A proline in a loop between two helices lay at the centre of this site on the target, a tyrosine-type recombinase/integrase from Novacetimonas hansenii. The binder was a nanobody of 119 residues. All structures and changes in binding described here were predicted by computation, and none was measured.

Target sequence: MQYAIDLGWRDTDHTVGVRRVKVRSVGIHSWTDAEIAQYEAHWPPGSNPRLALAILLYTGQRRSDAVRMGPADTIEGTIRVRQVKTGAELLIPVHPALEIELSAWTDCDAGTFLATERGRPFSVNGFYNNFVSWCADARLPKGCSPHGLRKAAARR

Starting nanobody: EVQLVESGGGLVQPGRSLTLSCAASGFTFDKYQFGWYRQAPGKQRELVAAIGIKWTEYADSVKGRFTISRDNAKNSIYLQMNSLRPEDTALYYCARWDYGGGGFPKIYWGQGTQVTVSS

Predicted complex (target, then binder):
Amino acid sequence: MQYAIDLGWRDTDHTVGVRRVKVRSVGIHSWTDAEIAQYEAHWPPGSNPRLALAILLYTGQRRSDAVRMGPADTIEGTIRVRQVKTGAELLIPVHPALEIELSAWTDCDAGTFLATERGRPFSVNGFYNNFVSWCADARLPKGCSPHGLRKAAARR
Amino acid sequence: EVQLVESGGGLVQPGRSLTLSCAASGFTFDKYQFGWYRQAPGKQRELVAAIGIKWTEYADSVKGRFTISRDNAKNSIYLQMNSLRPEDTALYYCARWDYGGGGFPKIYWGQGTQVTVSS
């Protein structure tokens, strides 16, 4: 079964009346298993970067949804997601690898799994910037992005 | 002060076994997760094995050959390395990291112990 549930990672735009609107989905790199392994070799379980990877990879959700996920969304072996972009509501089974990260997670006042140094939820852009930095520190190629990780989740 | 002191490294032939130990002090051992990282010459330090209170994780390259364990009574972490290969040659570090949100996690390192696998 596909983890990619709908159109969010397909960056096509049919609204423009000019020659065409360039959609960057064609150029977005899908992470390889080696790149995932390299990231996991750098960031240990129970760290914020590792939890971020596990959420994106094993739920297949956009970063805009990932930054809102929290303990209140967990329902006996599943995570409930109401997608910001589509309005769809999903129950996603918790993958064993994600379960390890959630079991190592330390609660904070943010109400979300992913929180900033100050204990607040990430903005979407703030999360993106941190994630890019985490990838750079793990020496991943430029172009490894949250969207590319969502594409990799669809292959699994 | 957090202290992690590795021991048990050495020169071994391929196919043989070695046990690494890490003695921890300066903090409440039971509440933390630990790991073994290794760094081969010219390579980035990489996680080999990690252990929490109720979980373990291994790099694919060592699954089935290496076993991480902890002894809370002795404040110690161990790495049993079986079926050693030349590519396991590296400086091995014991590590502890803090839980929590935000930024880049703080990882505390030992000094490392050298493992050399060579015929």

Numbering is sequential along each chain and follows no antibody scheme. At the start, that proline, target Pro45, was surrounded by the binder's Ala50 and Trp55 from CDR2 and Trp97 from CDR3. Further along CDR3, Phe104 rested against target Trp134. Binder Glu57 formed a salt bridge with target Arg50, and the framework hydrogen-bonded to target Ala41 and His42. Each design was made from, and compared with, the best one so far, called the baseline.

The first design changed glutamine 33 to asparagine in CDR1 and glycine 101 to glutamine in CDR3, and the modelled interaction got stronger. Position 33 stayed in only light contact with target Pro45 and Ala104. Gln101 lay against target Glu117 and Arg118, where glycine had hardly reached the surface, and the backbone of binder Gly102 gained a hydrogen bond to target Asn48. The added reach may have helped, but neither substitution was tested alone. Both entered the baseline.

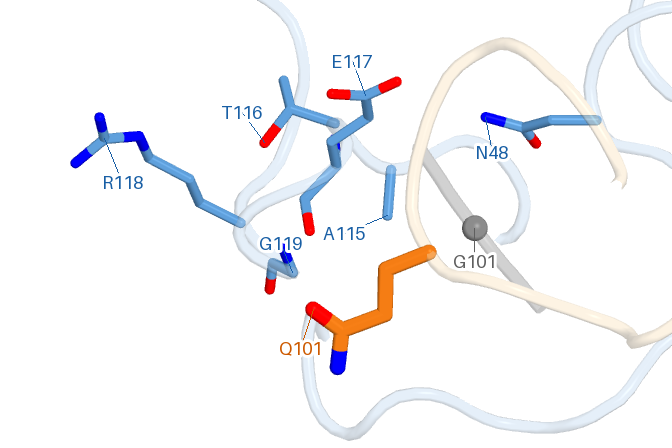
Glycine 101 to glutamine, with the old side chain gray, the new one orange and target residues, including Glu117 and Arg118, blue. In every panel, a dashed line is a polar contact in that particular model; the text follows the consensus of the predictions, so the two can differ.

Changing tryptophan 97 to valine in CDR3 was predicted to be very harmful. The tryptophan had covered target Pro44 and Pro45 and hydrogen-bonded to the Pro45 backbone. Proline rings sit well against aromatic faces, and valine offers neither such a face nor a side-chain donor, which may explain why the variant could not be placed reliably.

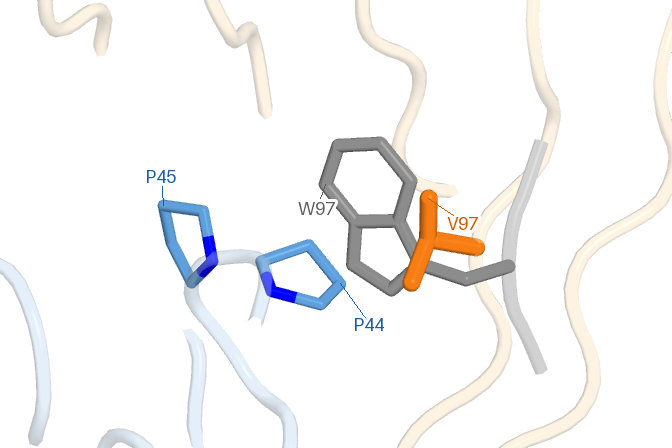
Tryptophan 97 to valine, overlaid on the baseline pose beside target Pro44 and Pro45.

Tryptophan 97 to glutamate was strongly disfavored by the calculation. No dependable complex emerged, but a carboxylate would presumably pay to shed water against the two target prolines, and it could not donate the indole's hydrogen bond.

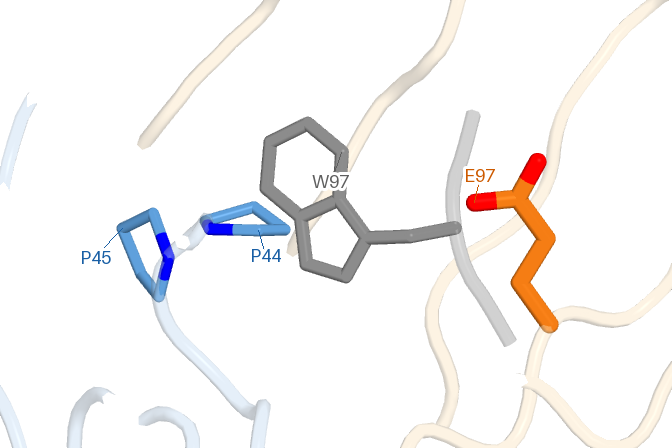
Tryptophan 97 to glutamate, with target Pro44 and Pro45.

Two CDR2 substitutions, alanine 50 to tyrosine and threonine 56 to isoleucine, gave a design far inferior by the score. Ala50 had sat directly against target Pro45, while Thr56 only grazed target Ile100. Crowding by the tyrosine is a plausible cause, although the pairing and the lack of a trustworthy structure left this open.

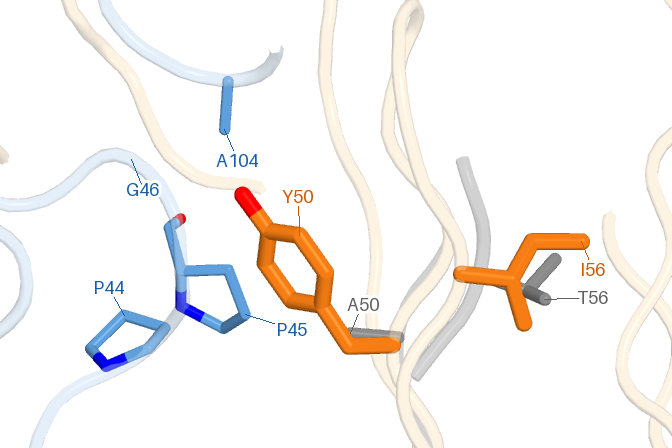
Alanine 50 to tyrosine and threonine 56 to isoleucine, overlaid on the baseline pose near target Pro45 and Ala104.

With glycine 102 to isoleucine and glycine 103 to glutamate in CDR3, the modelled interaction got much weaker. The Gly102 backbone had bonded to target Asn48, and Gly103 had skimmed target Asn48 and Pro49. The new arrangement was uncertain; the loop may have needed the flexibility or small size of at least one glycine.

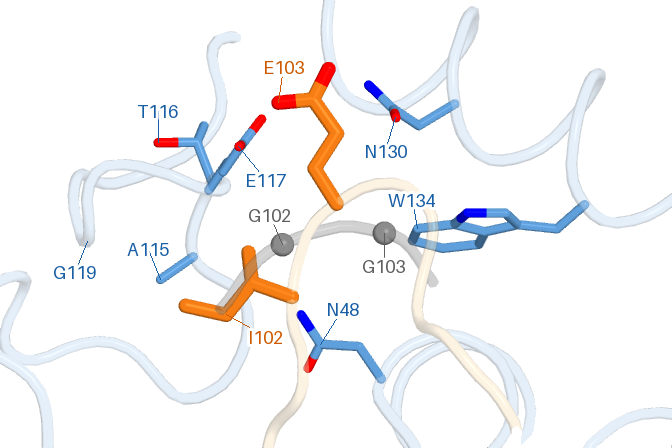
Glycine 102 to isoleucine and glycine 103 to glutamate, with target residues including Asn48, Ala115 and Trp134.

Tryptophan 97 to glutamate together with glutamine 101 to glycine was heavily disfavored by the calculation. The design removed the side chains that had met the target's proline pair and its Glu117 and Arg118, and no convincing fit was found. Glu97 alone had already been enough for a large loss.

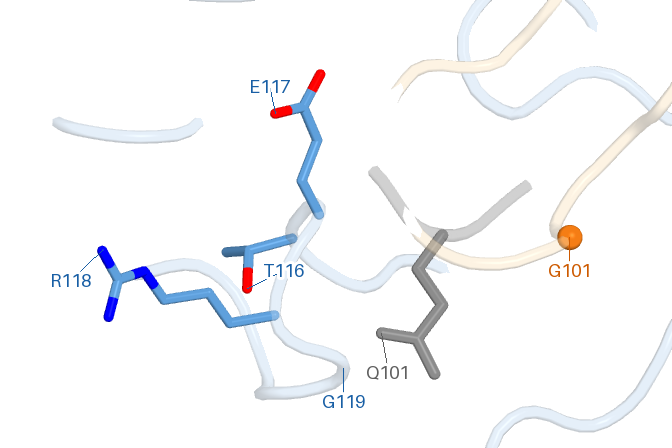
Glutamine 101 to glycine, overlaid on the baseline pose near target Glu117 and Arg118.

Combining glutamate 57 to tryptophan with tryptophan 97 to valine was predicted to do great harm. Binder Glu57 had touched target Pro45 and paired with target Arg50, though it also lay near the like charge of target Glu101. With no reliable structure, and Val97 so damaging by itself, the cost of losing the salt bridge could not be judged.

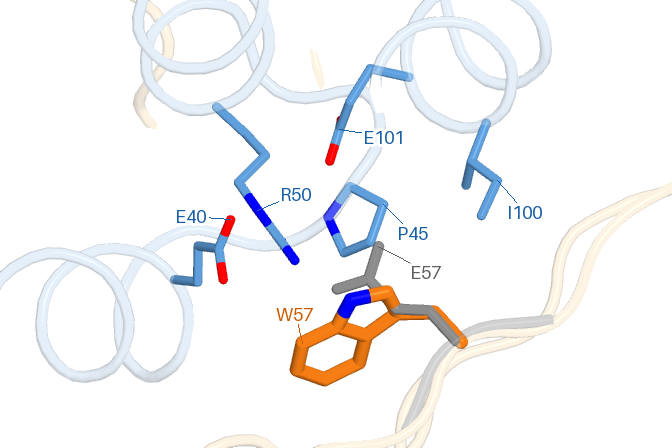
Glutamate 57 to tryptophan, overlaid on the baseline pose near target Pro45, Arg50 and Glu101.

Glycine 102 to tryptophan with phenylalanine 104 to tyrosine left the modelled interaction about the same. Trp102 spread over a target patch including Cys108, Ala115 and Glu117, and the backbone bond to target Asn48 passed to binder Gly103. Tyr104 kept the contact with target Trp134, added Trp43, Ser133 and Asp137, and bonded to the Ser133 backbone. However, binder Trp97 and Pro105 lost their packing against target Pro45 and Pro44, respectively, perhaps cancelling those gains. The baseline was kept.

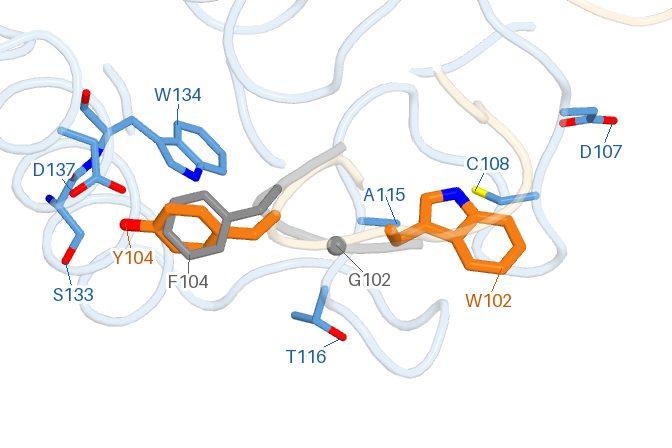
Phenylalanine 104 to tyrosine and glycine 102 to tryptophan, with target residues including Cys108, Ala115, Ser133 and Trp134.

A design carrying glutamine 101 to aspartate and phenylalanine 104 to glutamate was far inferior by the score. Its placement was unresolved, but the old contacts suggested two difficulties. Aspartate would bring a negative charge near target Glu117, and glutamate would replace a hydrophobic contact with target Trp134.

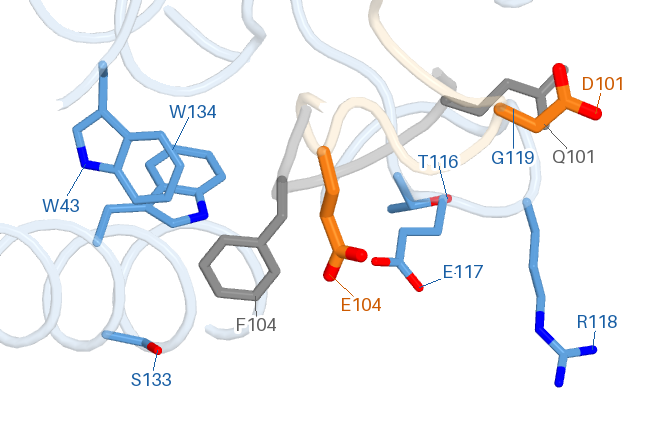
Phenylalanine 104 to glutamate and glutamine 101 to aspartate, overlaid on the baseline pose near target Trp43, Glu117 and Trp134.

Tryptophan 97 to tyrosine, paired with glutamine 101 to glutamate, made the modelled interaction much weaker. No credible complex resulted. Although aromatic, tyrosine may not have matched the indole's fit over target Pro44 and Pro45, and the new glutamate may have been repelled by target Glu117.

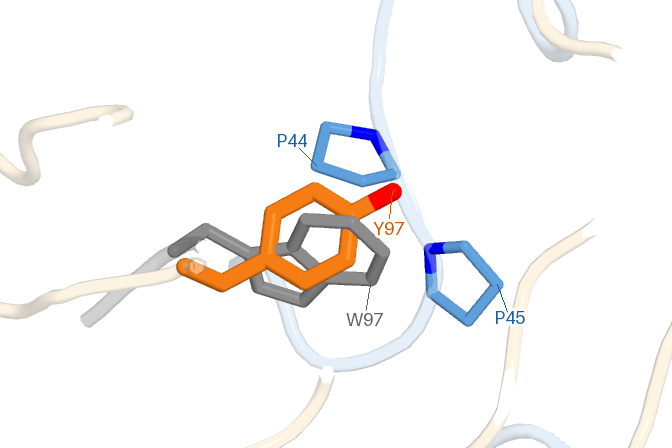
Tryptophan 97 to tyrosine, overlaid on the baseline pose beside target Pro44 and Pro45.

On its own, tryptophan 97 to isoleucine was predicted to be severely harmful. The binder had no well-defined position on the target. As with valine, hydrophobicity alone seemed unable to replace a broad ring over the target prolines and a hydrogen bond to the Pro45 backbone.

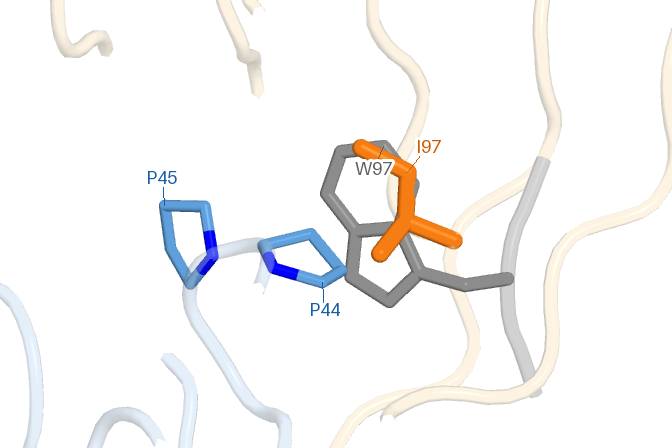
Tryptophan 97 to isoleucine, overlaid on the baseline pose beside target Pro44 and Pro45.

Tyrosine 99 to phenylalanine in CDR3 was disfavored by the calculation. In the baseline the tyrosine lay against target Gly46; without its hydroxyl, the ring met target Thr106 instead. Binder Gly102 gained a backbone bond to target Ala115, while binder Pro105 lost its packing with target Pro44. A polar group may have helped seat position 99 among the target's loops.

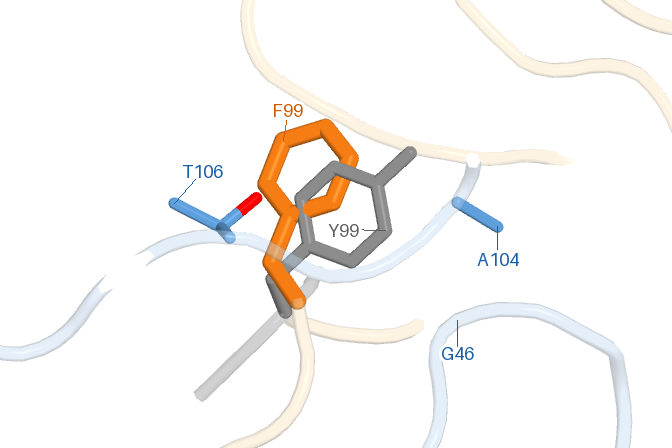
Tyrosine 99 to phenylalanine, with target Gly46, Ala104 and Thr106.

Phenylalanine 104 to tyrosine, this time alone, was predicted to be helpful. The ring now met target Trp43 as well as Trp134, and the residue hydrogen-bonded to target Asp137, a natural partner for a hydroxyl. Binder Tyr99 moved from target Gly46 to Asn48 and Trp105, bonding to Asn48 as binder Gly102 let go of it. In hindsight, Trp102 had probably offset this benefit in the earlier pairing. Tyr104 joined the baseline.

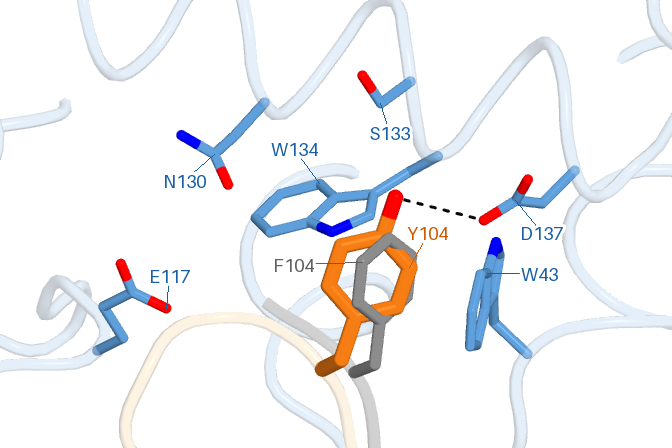
Phenylalanine 104 to tyrosine, with target residues including Trp43, Trp134 and Asp137.

Glycine 100 to proline in CDR3 produced a design inferior by the score. The glycine had made no lasting contact, and proline only brushed target Thr106 and Cys108. Binder Gly103 gained a backbone bond to target Ala115, but binder Tyr99 lost its bond to target Asn48 and its contact with target Trp105. Proline's restricted backbone may have reshaped the loop.

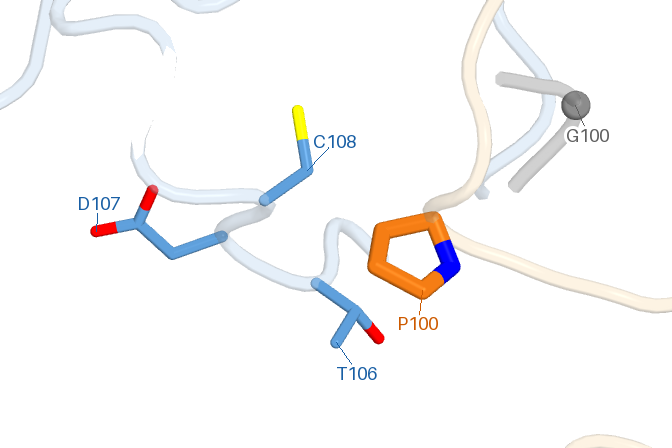
Glycine 100 to proline near target Thr106, Asp107 and Cys108, with the earlier binder overlaid on the variant's pose.

After tyrosine 99 to threonine and tyrosine 104 to valine, the modelled interaction got stronger. Thr99 gave up target Asn48 and Trp105, settled against target Gly46, and hydrogen-bonded to the backbones of target Ala104 and Thr106 and to the Thr106 side chain. Val104 lost the bond to target Asp137 but still touched target Trp43 and Trp134. Binder Asn33 gained packing with target Ala104, and the backbone of binder Gly103 bonded to target Asn48 and Ala115. Smaller side chains may have let the loop sit closer, though their separate effects were unknown. Both were carried forward.

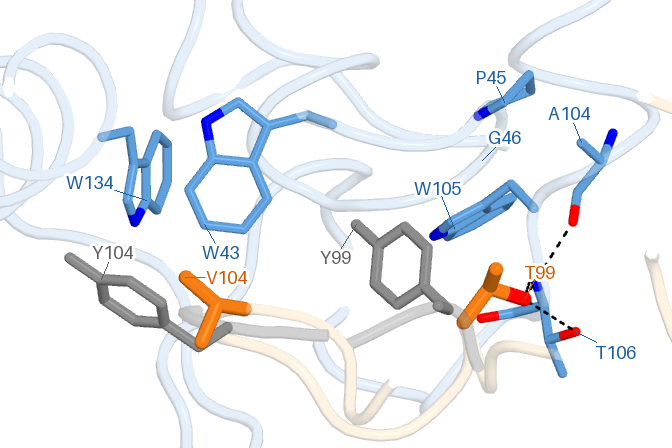
Tyrosine 99 to threonine and tyrosine 104 to valine, with target residues including Trp43, Gly46, Ala104, Thr106 and Trp134.

Tryptophan 97 to phenylalanine with glycine 102 to histidine was sharply disfavored by the calculation. The complex could not be modelled with confidence. Phenylalanine lacks the donor that had bonded to target Pro45, and histidine added bulk where glycine had passed lightly by target Asn48 and Ala115 through Glu117. Since position 102 had once accommodated tryptophan, the change at 97 seemed the likelier cause.

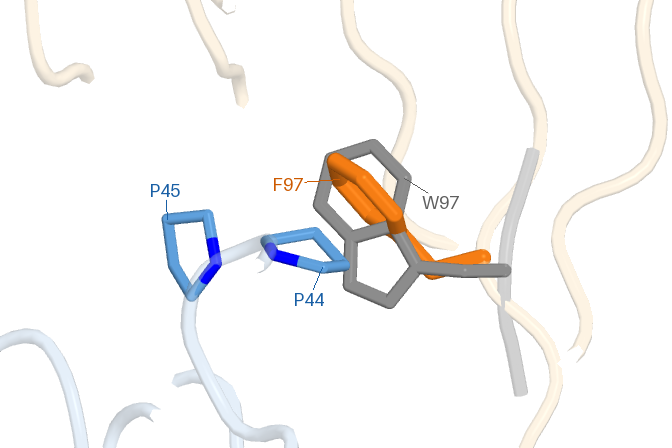
Tryptophan 97 to phenylalanine, overlaid on the baseline pose beside target Pro44 and Pro45.

Tryptophan 97 to glutamate, made on the current baseline, was again predicted to be very harmful. No reliable fit was found, so the new hydrogen bonds from Thr99 apparently could not make up for losing the indole at target Pro44 and Pro45.

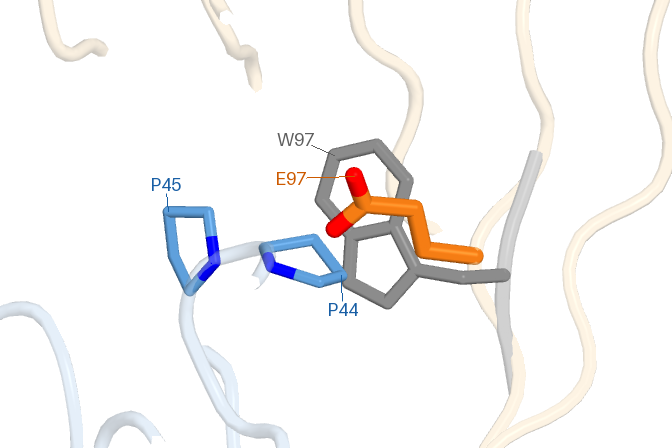
Tryptophan 97 to glutamate, overlaid on the baseline pose beside target Pro44 and Pro45.

Asparagine 33 to arginine in CDR1 was far inferior by the score. Arginine kept asparagine's packing and hydrogen bond with target Ala104 and added a bond to target Thr106. Yet binder Thr99 lost its bonds to the backbones of those same residues, and binder Trp55 lost contact with target Ser103. The long side chain seemed to have intruded on a surface its neighbours were already using.

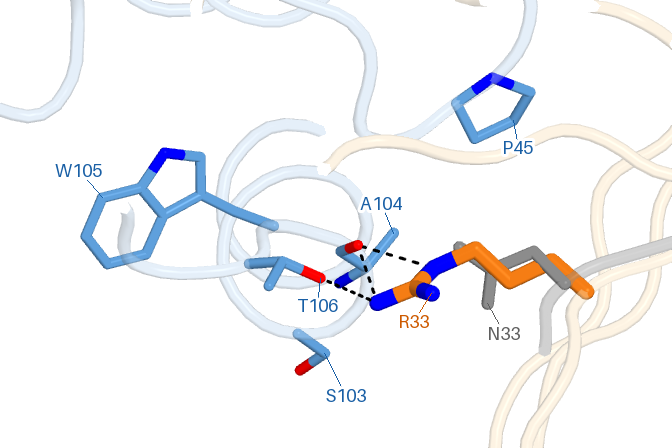
Asparagine 33 to arginine, with target residues including Ser103, Ala104 and Thr106.

The best design overall was the one that introduced Thr99 and Val104 while retaining Asn33 and Gln101. It was far superior to the start by the score, and its interface was predicted with confidence.

Final nanobody: EVQLVESGGGLVQPGRSLTLSCAASGFTFDKYNFGWYRQAPGKQRELVAAIGIKWTEYADSVKGRFTISRDNAKNSIYLQMNSLRPEDTALYYCARWDTGQGGVPKIYWGQGTQVTVSS

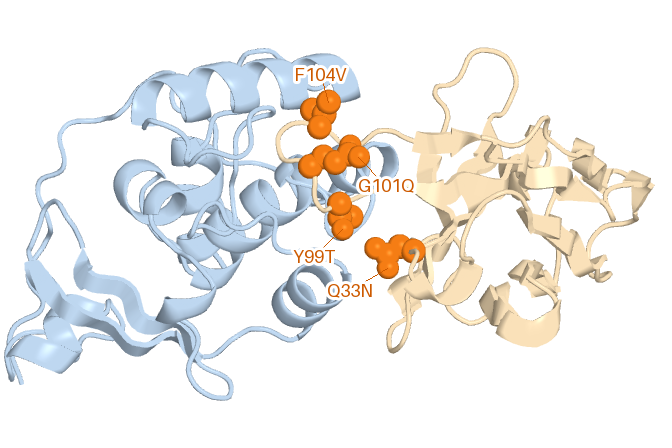
The whole final complex, with the target pale blue, the binder pale orange and side chains that differ from the start as orange spheres.

Above all, the predictions favored a binder that enclosed target Pro44 and Pro45, with tryptophan at position 97 supplying both a broad ring and a hydrogen bond to the backbone. Around it sat a small Ala50, hydrophobic Leu47, Trp55, Pro105 and Ile107, and Glu57 opposite target Arg50, although none of these was varied alone. Facing target Ala104 and Thr106, the favored combination was short and polar, with asparagine at binder position 33 and threonine at 99. Binder position 104 suited an uncharged side chain able to pack against target Trp43 and Trp134, while glycines at 100, 102 and 103 probably let CDR3 bring its backbone close. Gln101 was retained, but its own contribution was uncertain.

The predictions went against every design that replaced Trp97, and against arginine at 33, phenylalanine at 99 and proline at 100. From paired substitutions only, they also cautioned against bulk at 50 and acidic side chains at 101, 103 or 104. Added contacts brought no predicted benefit when they came at the expense of packing on the target prolines or the hydrogen bonds of binder Thr99.